Scientist: The target is bacterial shikimate kinase, with this sequence: MGGPPGPPRPAGGGFADARRLDRRRRLPHDAVMQLIFLYGPPASGKLTVARALAERTGFAVFHNHLIVDAVGAVFPFGSAPFVRLRESFWHETLVEAARADRSTIFTFAPEPTVTAGFAQRIQHAVNAEGGTVVFVRLTLADAIQDQRIAAADRAAFGKLRSLPLLHDLRSQFAAAEAAMPAARLTIDTGMVAPADAAQMIAASL

The starting binder is a nanobody, numbered sequentially along its chain: QVQLQESGGGLVQAGGSLRLSCAASGSSIANDVAGWYRQAPGKQREFVAISTVRQNDLAGSVKGRFTISRDNAKNTVYLQMNSLEPEDTAVYYCNVNDSRGQYWGQGTQVTVSA

Modelled complex:
């Protein structure tokens, strides 16, 4: 997992203006904190693309399952406390990244257990801290998704590996994706390798 | 909605040059992400070049030989291909991304003979 490169940022002094100034100081090619909100359906290669993008940009990688796994150690998936804590930790981590001027790649799978409007709330919160959110959509033809789910190293507990379950949920995934904010870039990962996708994303920043 | 038309392909000897054009119609692409992909027979489509409002970039296999550029007045994206090699033989596709999705051209054939 790549971390942000470069020198330490100057310490802020005083009030909100000092914090705004610190948030605007970045590595030479980007003066504004960026959150890359990388989303797509199961098996679309989100984490693989995110890691390749981190190698090119030095941005931190915050994949959604880091929090899902932490909260899931205590609360059943989909339970009320699971949903509240998952979204709270996602939200607070990303807001703090914006406050600290730490550009970050967040991988996300739109799906029905996520509270409506979550992505819009993140965009608003990051914008309020002086950052910018860049939405990047990964897509994958259904047939290729089926092949990847059936064949992939997705046998680990909790991962979606069942074709009948995937097919039952597909319309719900599509509906959740339709509710996402407009993407800067949409990449079909059945046609575009992860390194190429990362190169395309980096050039669009 | 954007419609894309590629042109400029053809047959060329190794070491030669071609310039591909991708003319867009329907709306301006000046603020959109545009790029070139290629597909050789029996292979997957692969990335060649991308042009954004911030910068251009190229796949490693073509860096130093190919250049991507835009002419916003003509609503057109170009791929200049120099020092062509037989492995550059492929159908070349133009791609544009805007806020609504991706658009592809129908492709133009480039054939590089030894």

Colleague: All the structures and binding outcomes here are computed predictions, with nothing measured in an assay.

Scientist: What does R54->K do in the binder's CDR2?

Colleague: The predicted effect is negative. R54 rests against target L205 and hydrogen-bonds to its backbone, whereas the lysine mutant cannot be placed reliably. The charge is unchanged, so arginine's reach or its broad hydrogen-bonding tip may be what matters.

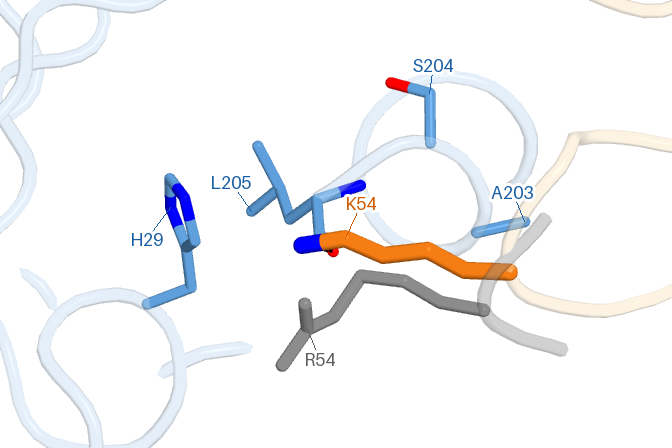
R54->K is shown near target A203, S204 and L205, with the old side chain gray, the new one orange and target residues blue. These views use one predicted model apiece and draw its polar contacts as dashes; the discussion ignores those that don't recur across predictions.

Scientist: What about T52->F/Q55->Y, in the same loop?

Colleague: That has a strongly negative predicted effect. T52 lies against target A203 and S204, hydrogen-bonding to the A203 backbone, and binder Q55 also touches A203. The mutant's position is uncertain. Aromatic rings may be too bulky at this helix end, though either replacement could be responsible.

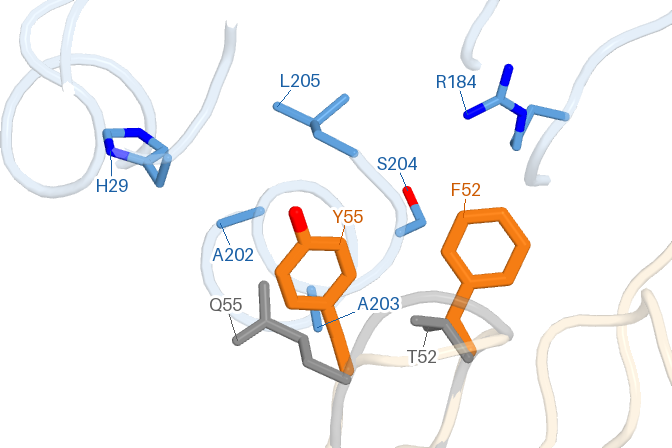
T52->F/Q55->Y is laid onto the earlier design's pose, beside target A202, A203 and S204.

Scientist: And L58->S/G101->V, in CDR2 and CDR3?

Colleague: The predicted effect is neutral, so the starting design stays. Binder position 58 hydrogen-bonds to target Q199 through its backbone, which serine does too. G101 only grazes target T186, and valine makes no lasting contact there.

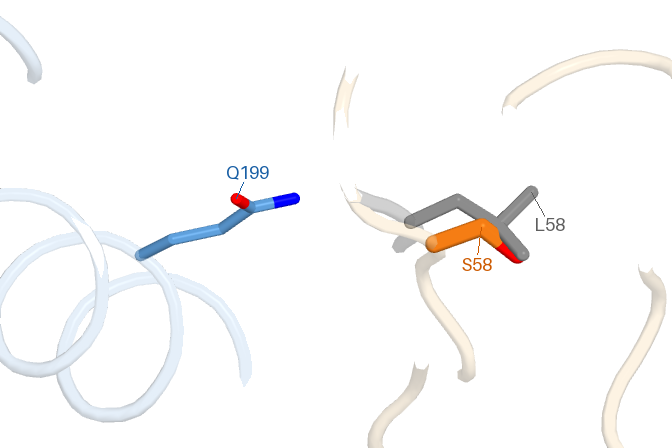
L58->S is shown with target Q199.

Scientist: How does D57->M fare in CDR2?

Colleague: Its predicted effect is negative. D57 sits against target Q199 and hydrogen-bonds to it. Methionine is a poor substitute for that polar group, which may be why the mutant has no dependable placement.

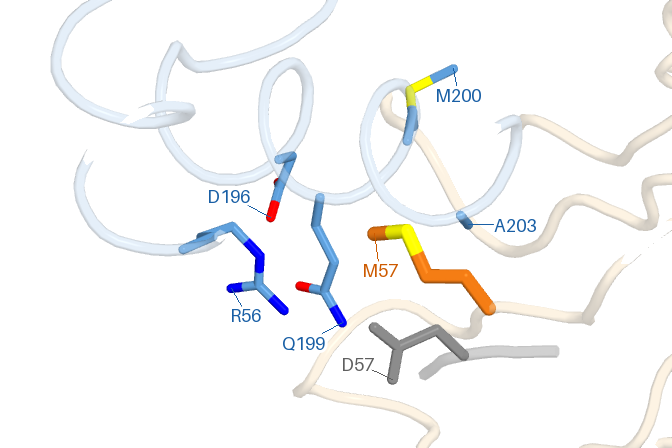
D57->M is shown among target R56, Q199, M200 and A203.

Scientist: What happens with Q55->Y alone?

Colleague: The predicted effect is strongly negative. Glutamine fits against target A203, but with tyrosine the modelled complex becomes uncertain. This replacement is therefore harmful without T52->F, perhaps because a rigid ring cannot adapt as a flexible chain does.

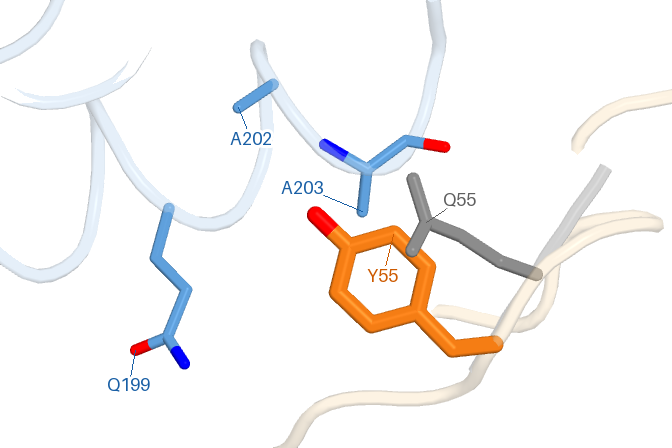
Q55->Y appears beside target Q199, A202 and A203.

Scientist: And D57->Q?

Colleague: Here too the effect is predicted to be strongly negative. No trustworthy arrangement takes the place of aspartate's bond to target Q199. Glutamine can also form hydrogen bonds, so polarity alone seems insufficient, and length or charge may count.

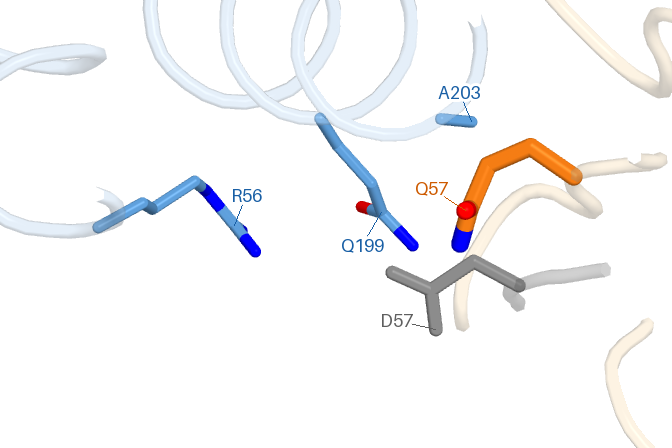
D57->Q appears with target R56, Q199 and A203.

Scientist: What does S99->G/G101->R do in CDR3?

Colleague: The predicted effect is positive, and this becomes the best design so far. S99 only brushes target A182 and A183, while G99 makes a backbone hydrogen bond to T186, on a target strand. R101 grazes T186 much as G101 does. Glycine's flexibility plausibly lets the loop meet the strand, but the two contributions are not separated.

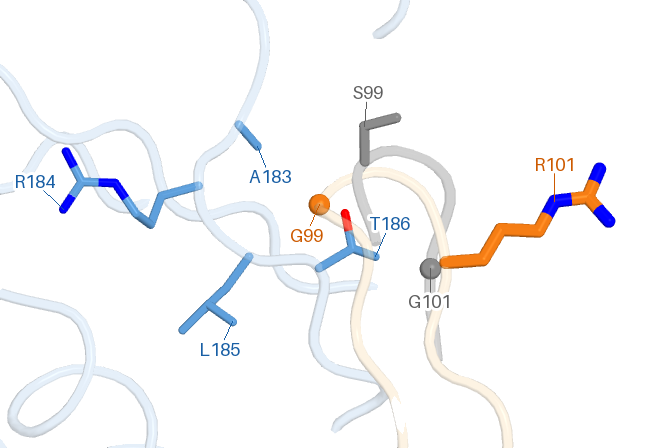
S99->G/G101->R is shown along target A183 to T186, with the old binder laid onto the new pose.

Scientist: From that design, what about N97->D/G99->K, also in CDR3?

Colleague: This mutant has a strongly negative predicted effect. N97 lies against target L185 and bonds to the T186 backbone, alongside the bond from binder G99. With both replaced, the binder has no clear position. Aspartate lacks asparagine's side-chain hydrogen-bond donor and lysine restricts the backbone more than glycine, so either could disturb the fit to the strand.

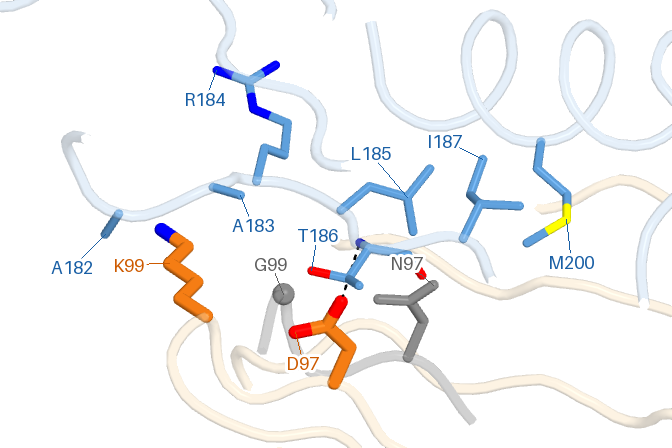
N97->D/G99->K is shown near target R184, L185 and T186.

Scientist: Back in CDR2, how does T52->I do?

Colleague: The effect on predicted binding is strongly negative, and the new contacts cannot be read reliably. Isoleucine is branched like threonine, but is larger and has no hydroxyl to offer the backbone of target A203. That suggests a site suited to a small polar residue, consistent with the earlier phenylalanine mutant.

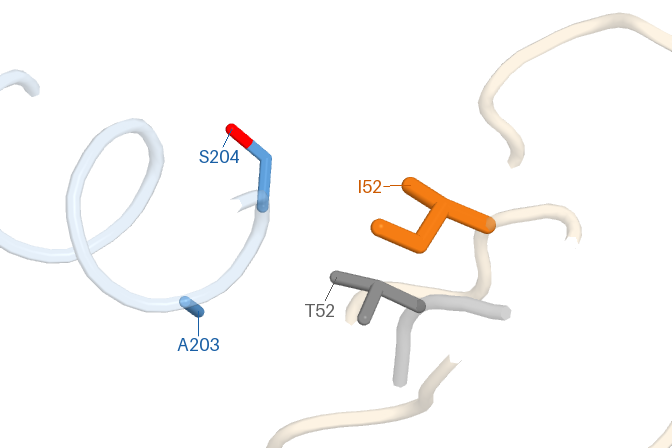
T52->I appears beside target A203 and S204.

Scientist: And N97->D/Q102->D in CDR3?

Colleague: Together they have a large negative predicted effect. N97 and Q102 hydrogen-bond to the target backbone at T186 and D188 respectively, and the mutant finds no convincing fit. Turning amides into carboxylates removes donors and may bring repulsion from target D188. Both mutants containing N97->D fare badly, but neither isolates it.

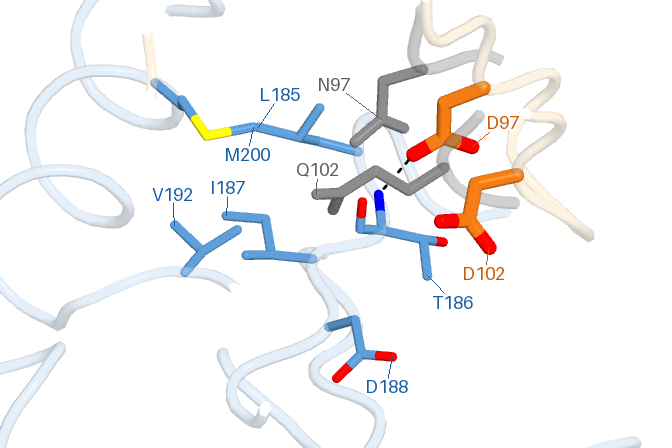
N97->D/Q102->D is shown along target L185 to D188.

Scientist: What does D57->A do?

Colleague: Its predicted effect is strongly negative. The hydrogen bond to target Q199 disappears, and alanine merely skims target A203. Binder R54 also stops resting against target L205, and binder Q55 loses the bond it makes to the A203 backbone in the best design so far. Aspartate thus seems to help position its neighbours in CDR2.

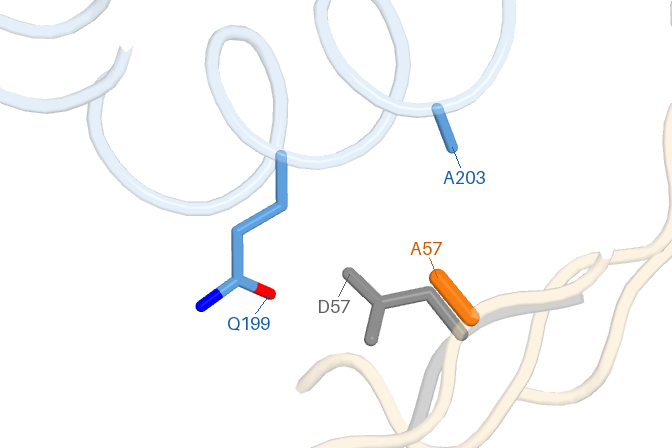
D57->A appears with target Q199 and A203.

Scientist: How about D57->Y/R101->G?

Colleague: A strongly negative effect is predicted, with no reliable geometry for the complex. The pair removes the aspartate that bonds to target Q199 and an arginine that only brushes target T186. The single replacements at binder position 57 make tyrosine the likelier cause.

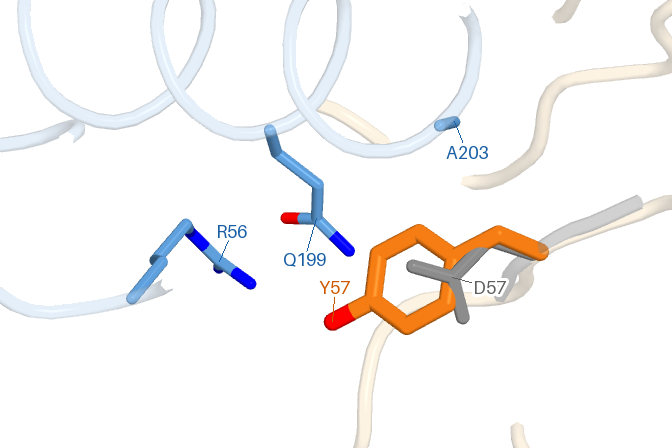
D57->Y is laid onto the earlier design's pose, near target R56, Q199 and A203.

Scientist: And D57->P/G99->N?

Colleague: The predicted effect is again strongly negative. D57 and G99 bond to target Q199 and T186 respectively, and where the mutant sits is unclear. Proline has no carboxylate and constrains the backbone, while asparagine is less flexible than glycine, so both loops may suffer.

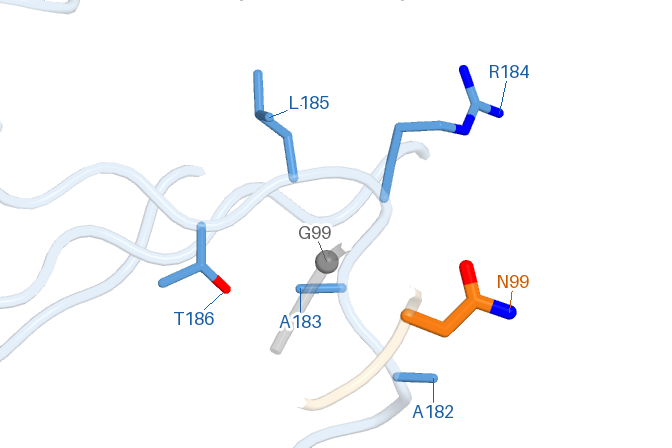
G99->N is shown along target A182 to T186.

Scientist: What comes of Q55->R/G99->S?

Colleague: The pair's predicted effect is strongly negative. R55 still lies against target A203, but its hydrogen bond moves from the A203 backbone to that of A202. Binder position 99 trades its bond to target T186 for a backbone-to-backbone bond with target A183. CDR3 may sit less well on the strand, but these exchanges do not clearly explain so large a loss.

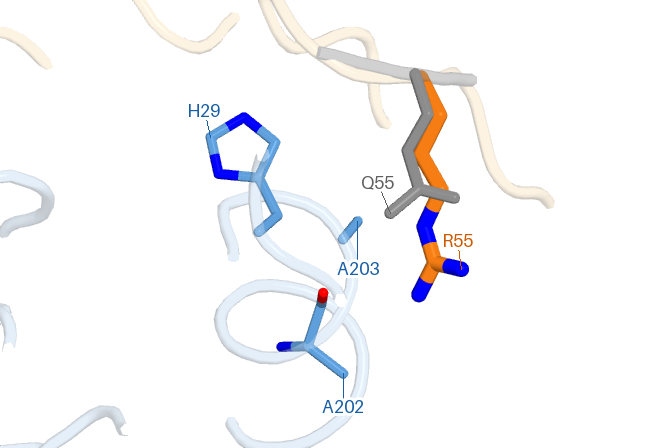
Q55->R appears with target H29, A202 and A203.

Scientist: And Q55->R/Q102->M?

Colleague: The predicted effect is strongly positive, making this the best design so far. R55 stays against target A203 and bonds to the backbones of both A202 and A203. M102 gives up glutamine's bond to the target D188 backbone and nestles among target I187, D188, V192 and M200, although binder Y37 loses contact with M200.

Methionine's flexible, nonpolar chain plausibly suits that largely hydrophobic patch, while arginine suits the exposed carbonyls at a helix end. Neither replacement is isolated, but the result casts suspicion on G99->S in the previous mutant.

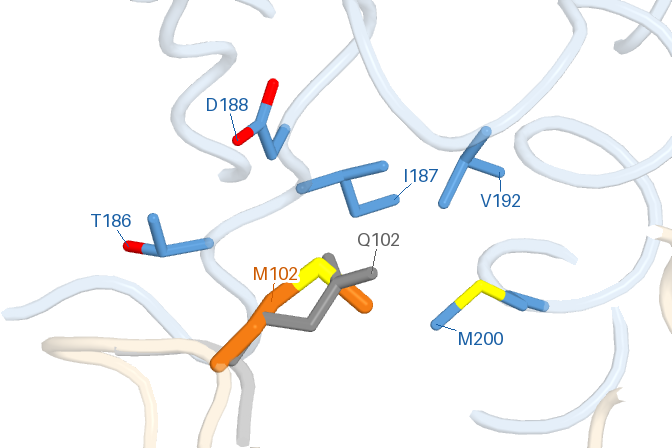
Q102->M is shown among target I187, D188, V192 and M200.

Scientist: On that background, what does V33->A do in CDR1?

Colleague: It has a positive predicted effect and is carried into the best design so far. Valine rests against target L185, which alanine hardly reaches, while binder R54 gains contact with target S204. The smaller side chain may let the binder settle more favorably, since the local contact alone does not explain the gain.

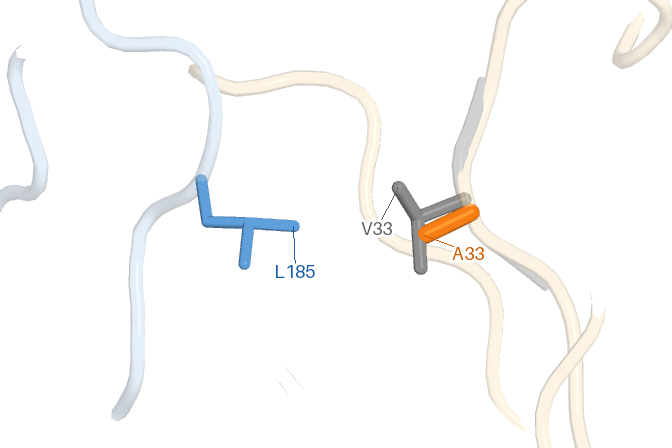
V33->A appears beside target L185.

Scientist: What about D57->E/G99->R?

Colleague: The effect is strongly negative in the prediction. E57 abandons target Q199, forming a salt bridge with target R56 and touching A203. R99 keeps the backbone bond to target T186 and lies against target R184. Losing Q199, or bringing positive charges together, may outweigh the new salt bridge.

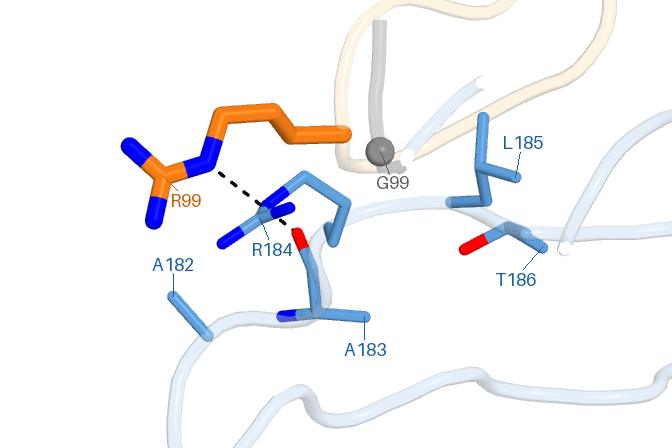
G99->R is shown near target R184, L185 and T186.

Scientist: And A33->G/G99->A?

Colleague: That gives a large negative predicted effect. G33 loses even the light touch on target L185. A99 retains its backbone bond to target T186, but binder N97 loses its own bond to that residue, and binder M102 leaves target M200. These small changes seem to shift the neighbouring contacts, though which replacement is responsible is unresolved.

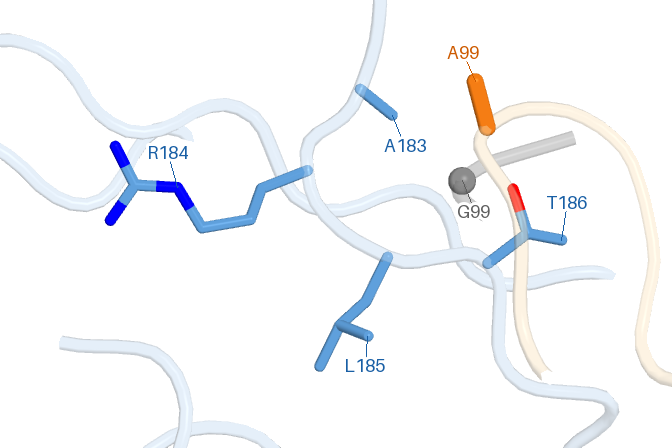
G99->A is shown along target A183 to T186.

Scientist: Which design is best overall?

Colleague: It carries V33->A/Q55->R/S99->G/G101->R/Q102->M. The predicted effect relative to the start is strongly positive, and the interface is modelled with confidence. Its sequence is: QVQLQESGGGLVQAGGSLRLSCAASGSSIANDAAGWYRQAPGKQREFVAISTVRRNDLAGSVKGRFTISRDNAKNTVYLQMNSLEPEDTAVYYCNVNDGRRMYWGQGTQVTVSA

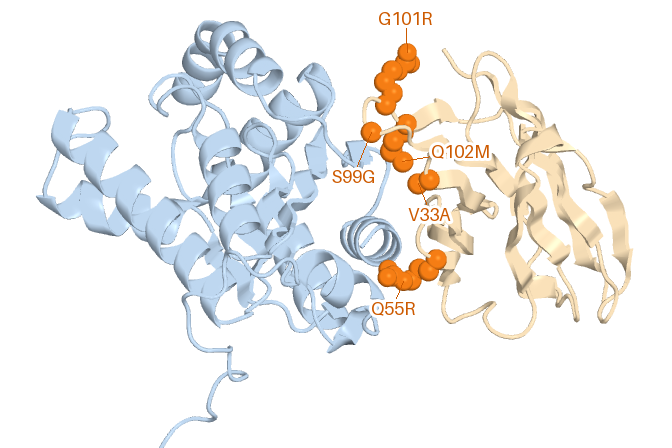
The whole final complex is shown with the target pale blue, the binder pale orange and the side chains that differ from the start as orange spheres.

Scientist: So what does this target want from a binder?

Colleague: The predictions favor holding a helix and a strand together. Along the target helix from D196 to S204 and the adjoining L205, they favor a small hydroxyl-bearing threonine at binder position 52, long hydrogen-bond-donating arginines at 54 and 55, and aspartate at 57 facing target Q199. Binder F47 and I50 add nonpolar contact, while position 58 bonds through its backbone and appears more tolerant.

Along the target strand from L185 to D188, they favor an amide at binder position 97, glycine at 99, a small alanine at 33, and methionine at 102 reaching the patch around target I187, V192 and M200. Framework residues Y37 and W104 of the binder cover target V192 and M191. The preferences in CDR3 and for R55 are less certain because they come from paired replacements.

The predictions disfavor lysine at binder position 54, bulky nonpolar residues at 52, tyrosine at 55 and every alternative tried at 57, even glutamate in a pair that gains a salt bridge. Mutants with aspartate at 97 or 102, glycine at 33, or a side chain restored at 99 also fare poorly in predicted binding.